# A minibinder at an arginine-bearing helix of a Nitrospira protein

An arginine projected from a helix of the target, a DUF3842 family protein from Nitrospira. The starting minibinder, 82 residues long, surrounded it with acidic and aromatic side chains. All structures here were modelled, and every judgment about binding came from calculation rather than experiment.

Target sequence: MTICVVDGRGGGLGSRMVAGLRGLADDGHAIIGLGLNSASAEAMARAGATFTETAPQMIHRRLYAADVIVGSLSLLMPGSMFGEVTPVLAQAVLESSARKVLLPLNKRKVEVVGAEGRTLDALIDHALQRCASLLRATA

Starting binder: PDFTTDDPRTIAIMKEFYESVMEAEGTSDSERKREAEKRADDAIVRLKDAGRAGNPAAAEAYRFWVVGGEDALLKAYERHYL

Co-folded model of the target and the binder:
């Protein structure tokens, strides 16, 4: 199983997801940190990512071959993360055959109906539970 | 780290990946580049799928790419099959 964690800015969400997935993963699983900049990639590497990518073409290929893609729901919203989420990136995430496990984090002027009142910690725990289920289903 | 195999089906997929990447890097034509990159993308997925269908050499080649990146797999092909 190959799990790609995608994050930009300082890698705050990405590093937390990588750390949680590291505790779930075994030798048959790879946790790939796809950093939209070098700082986010470094944060995910420190959190225990198996490998990291920052070059856009390499990120695209990793997304294309992934089994699971994890990150903020804003990955589908071009212009997010100070513009680090490009239309090409959003399209690559959506069009990948991987299962998308996306956290509806707070974003200015975007309301996700049904996600009200969820703390970041609760969203992360739920996303990790979903990833654990997906890892077992394909083992 | 290095990778080699005698499995001709795995070698053929690695060859397609190598040639597709070289074509993509060697062209200035944006459509030809995009088509070659798609072939390279497909070759990686073929390694993954063949490994999951029970080809252990393909599974090992795919894992080698996953943990070592493109340079690792490209250099392994150059070293052992060119």

Each mutant was made from the working design, the best so far, and a change was kept only if it came out ahead.

## Along the target helix and its neighboring strands

K48L, in the binder's second helix, came out far behind in the prediction. The lysine had formed a salt bridge with target D67 and a hydrogen bond to the backbone of target A65. A leucine side chain can do neither, which may be why the mutant could not be placed reliably on the target.

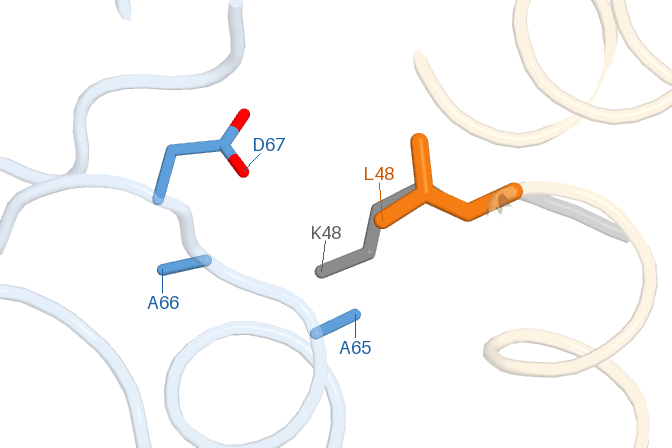
K48L overlaid on the earlier pose near target A65, A66 and D67, with the old side chain gray, the new one orange and target residues blue. The close-ups each come from a single predicted structure, whose polar contacts are dashed; the text follows the consensus of the predictions, so the two can differ.

W65D, in the third helix, also fell far behind. The tryptophan had rested against target R61, R62 and A65, and with aspartate the modelled complex became uncertain. An acid might seem a natural partner for arginines, but the broad ring apparently offered something a small charged group could not.

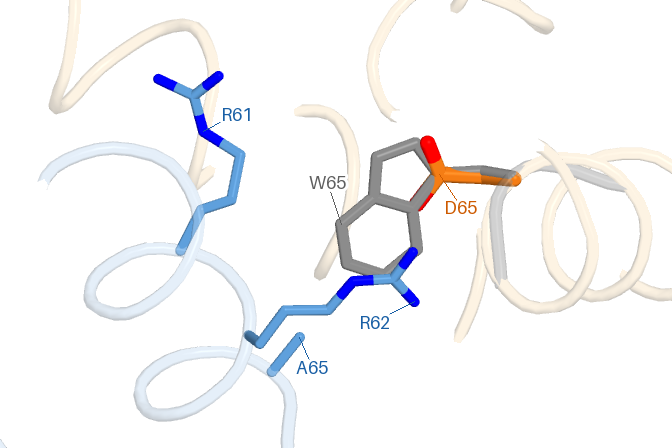
W65D overlaid on the earlier pose, with target R61, R62 and A65.

Next door, V66A trailed the working design by a wide margin and had no dependable docking position. The valine's backbone had hydrogen-bonded to target R62. Alanine has the same backbone, so the larger side chain probably helped seat this segment.

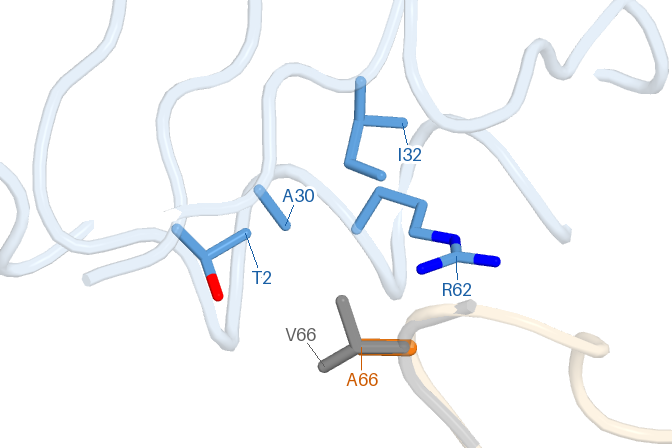
V66A on the earlier pose, among target T2, A30, I32 and R62.

The prediction put R52Y far behind. This second-helix arginine had made a salt bridge with target D67, and tyrosine left the binder's placement in doubt. As with binder K48, a positive charge facing that aspartate seemed important.

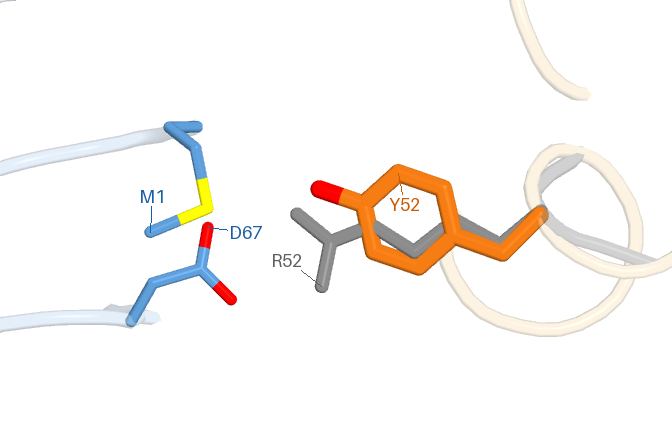
R52Y on the earlier pose, beside target M1 and D67.

E70W, in the fourth helix, came out a long way behind. The glutamate had lain against target M58 and R61, pairing with the arginine's charge. No convincing complex emerged with tryptophan, perhaps because of the lost charge, the added bulk or both.

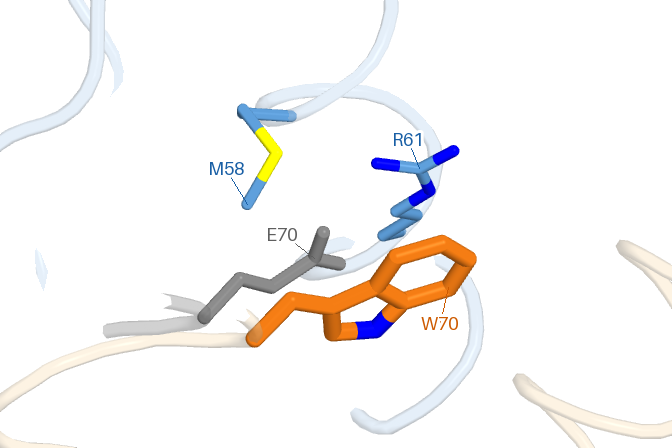
E70W with target M58 and R61.

## The binder's third helix

V66G landed far behind in the prediction, with no clear binding arrangement. Glycine, like alanine, could in principle keep the backbone hydrogen bond to target R62. Both remove nonpolar bulk, however, and glycine may also loosen the helix.

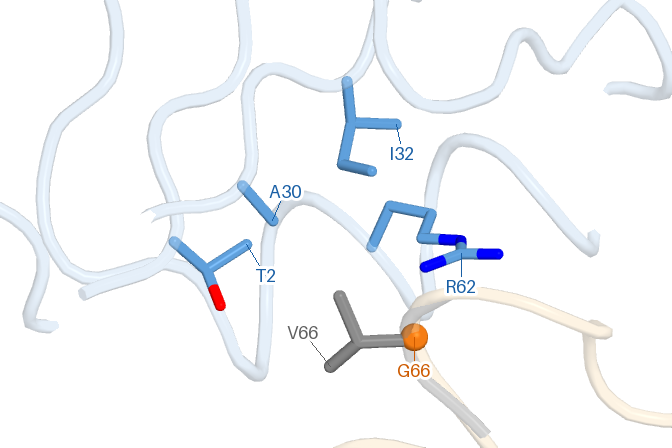
V66G on the earlier pose, near target T2, A30, I32 and R62.

G68H came out far ahead and became the working design. Glycine and histidine alike only grazed target F51, so direct contact did not explain the gain. Replacing a flexible glycine may have steadied this end of the helix.

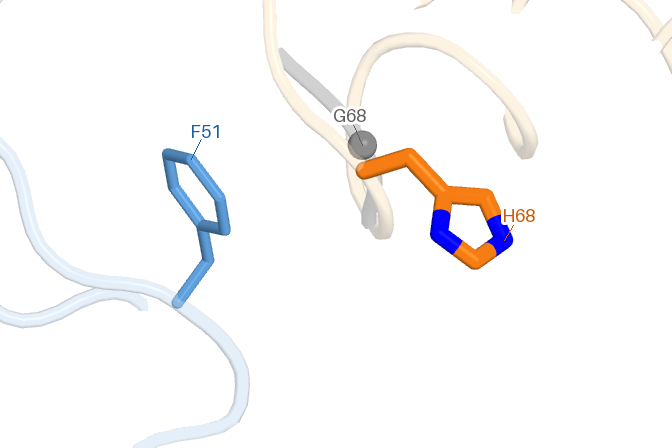
G68H beside target F51.

On that new background, V66D dropped far behind. In the working design, the valine nestled against target I32 while its backbone bonded to target R62, whereas the aspartate mutant had no trustworthy placement. Together, the alanine, glycine and aspartate results suggested that this spot called for a side chain both sizeable and nonpolar.

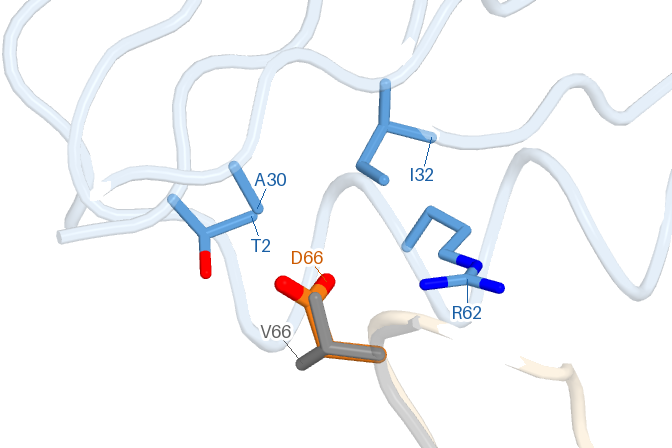
V66D on the earlier pose, with target T2, A30, I32 and R62.

A57G finished about level with the working design and was not kept. Neither residue at this third-helix position made lasting contact with the target, consistent with the lack of effect.

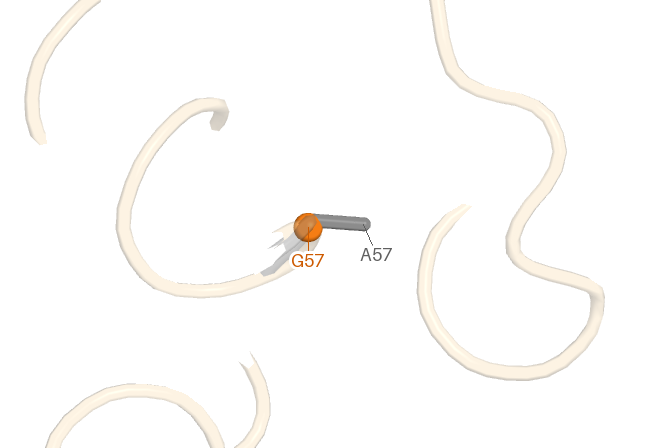
A57G, with no target residue near enough to draw.

With H68E, the binder came out behind in the prediction, so histidine stayed. Glutamate still only brushed target F51, but a hydrogen bond from binder Y62 to the backbone of target A65 disappeared. The effect may have been indirect, and it suggested that side-chain identity mattered here beyond simply replacing glycine.

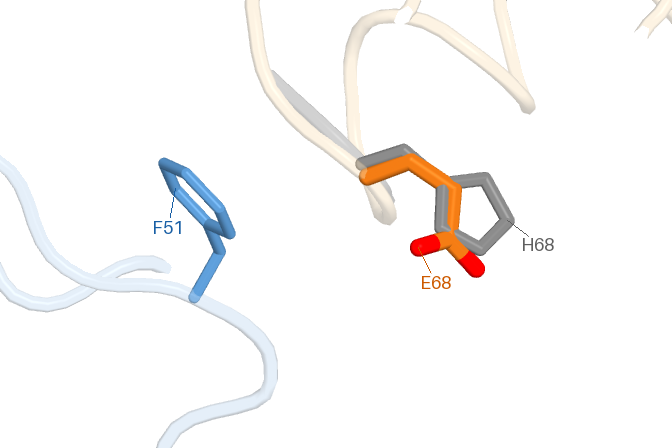
H68E beside target F51.

## The second helix, facing target R61 and Y64

D42M came out roughly even and was set aside. The aspartate had hydrogen-bonded to target Y64, which methionine hardly reached. That bond appeared dispensable, possibly because other binder residues also engaged the tyrosine.

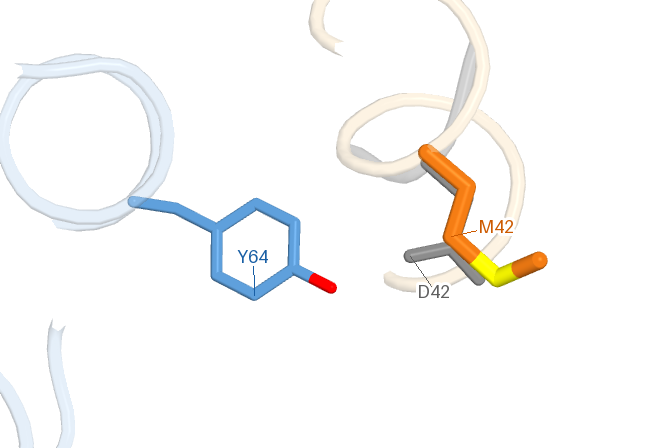
D42M next to target Y64.

One position earlier, D41H fell far behind. This aspartate had made a salt bridge with target R61 and a hydrogen bond to target H60, while fitting against target R61 and Y64. Histidine is larger and lacks the negative charge, which could explain why no reliable complex was predicted.

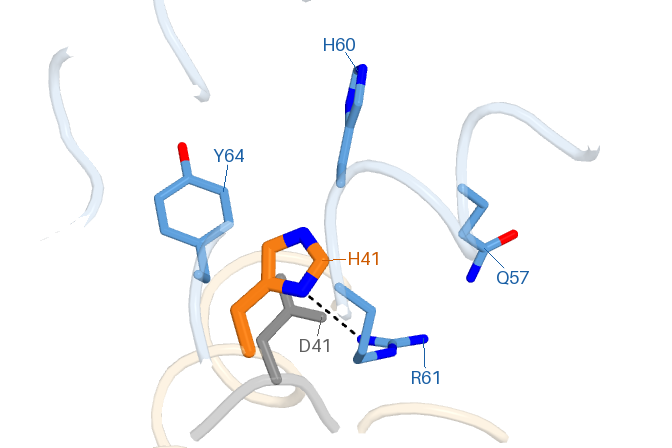
D41H among target Q57, H60, R61 and Y64.

The prediction left I44D far behind as well. Isoleucine had leaned on target R61, and aspartate gave no settled placement. An arginine has a hydrocarbon stem as well as a charged tip, so nonpolar cover may have suited it here. The change may also have disturbed the binder's own packing.

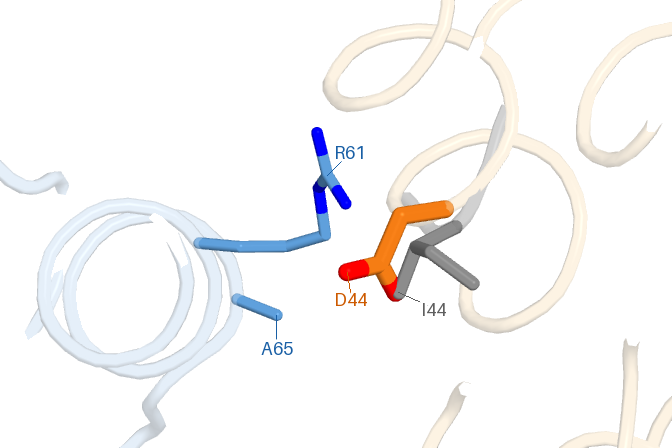
I44D overlaid on the earlier pose, with target R61 and A65.

## The first helix, outside the contact surface

G26R came out ahead and joined G68H in the working design. Neither glycine nor arginine held a persistent contact with the target, so the interface offered no explanation for the improvement.

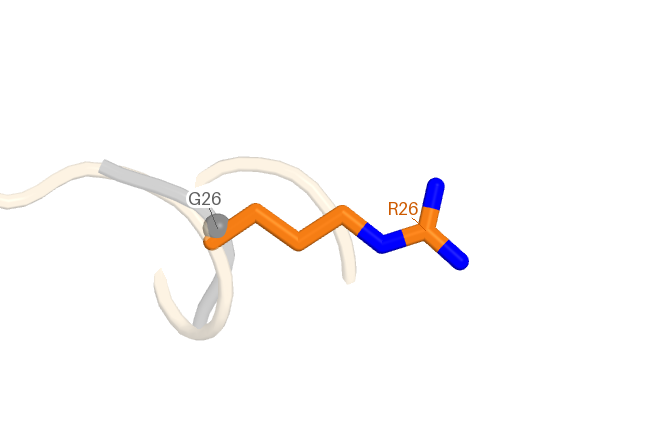
G26R, with no target residue close enough to show.

## The polar patch at target Q57, H60 and R61

E37N, in the second helix, moved ahead in the prediction and was carried forward. Glutamate had touched and hydrogen-bonded to target Q57 and formed a salt bridge with target R61. Asparagine kept those Q57 contacts and hydrogen-bonded to R61 instead, while binder F17 lost its contact with that arginine. With binder D41 and E70 already supplying negative charge, a shorter, neutral partner may have fitted better.

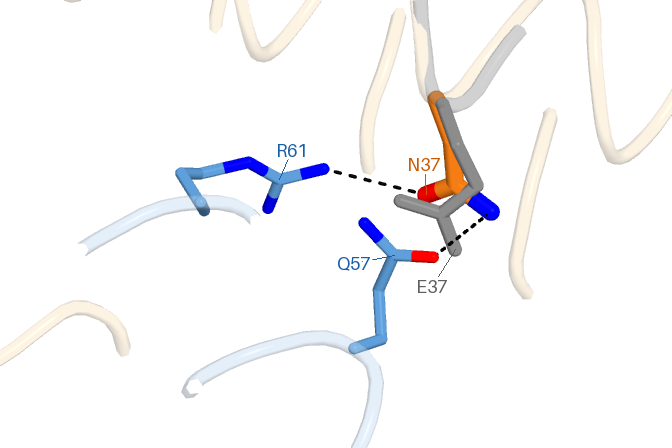
E37N with target Q57 and R61.

D41L came out far behind. Leucine lay against target R61 and Y64 but gave up the salt bridge to R61 and the hydrogen bond to target H60. Elsewhere, binder E70 gained packing against target R61, while binder N37 and V45 lost theirs against target Q57 and A65, respectively. Taken with the histidine result, this suggested that filling the space could not substitute for a small acid.

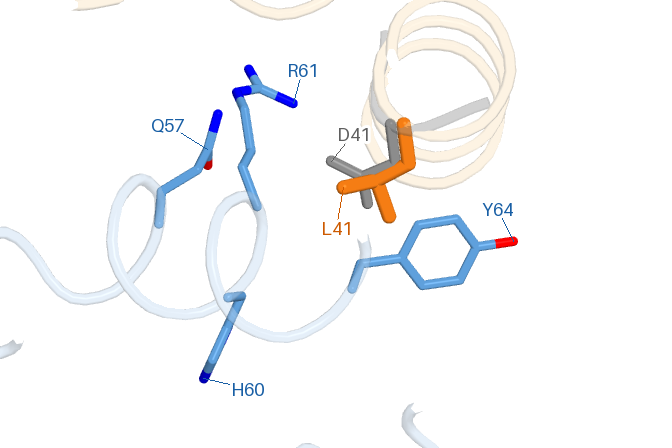
D41L among target Q57, H60, R61 and Y64.

## The whole interface

The best design overall was G26R+E37N+G68H. It came out far ahead of the start in the prediction, with a confidently modelled interface.

Final binder: PDFTTDDPRTIAIMKEFYESVMEAERTSDSERKREANKRADDAIVRLKDAGRAGNPAAAEAYRFWVVHGEDALLKAYERHYL

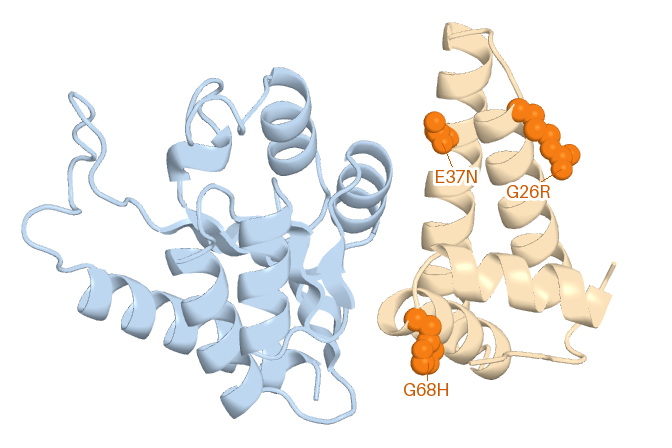
The final complex, with the target pale blue, the binder pale orange and the side chains changed by G26R+E37N+G68H as orange spheres.

The predictions favored a binder that met target R61 with mixed chemistry: acids at binder positions 41 and 70, a neutral hydrogen-bonding side chain at 37, and nonpolar bulk from binder I44 and W65. They also favored positive charges at binder 48 and 52, facing target D67, and valine at binder 66, with its side chain against target I32 and its backbone bonded to target R62. Binder H68 and R26 were preferred for reasons the contacts left unclear, while binder positions 42 and 57 tolerated the changes tried.

The changes to avoid, by these predictions, were removing the charges at binder 41, 48, 52 or 70, shrinking the valine at 66, and putting an acid at 44, 65, 66 or 68. Even beside the target's arginines, negative charge was favored only in particular places.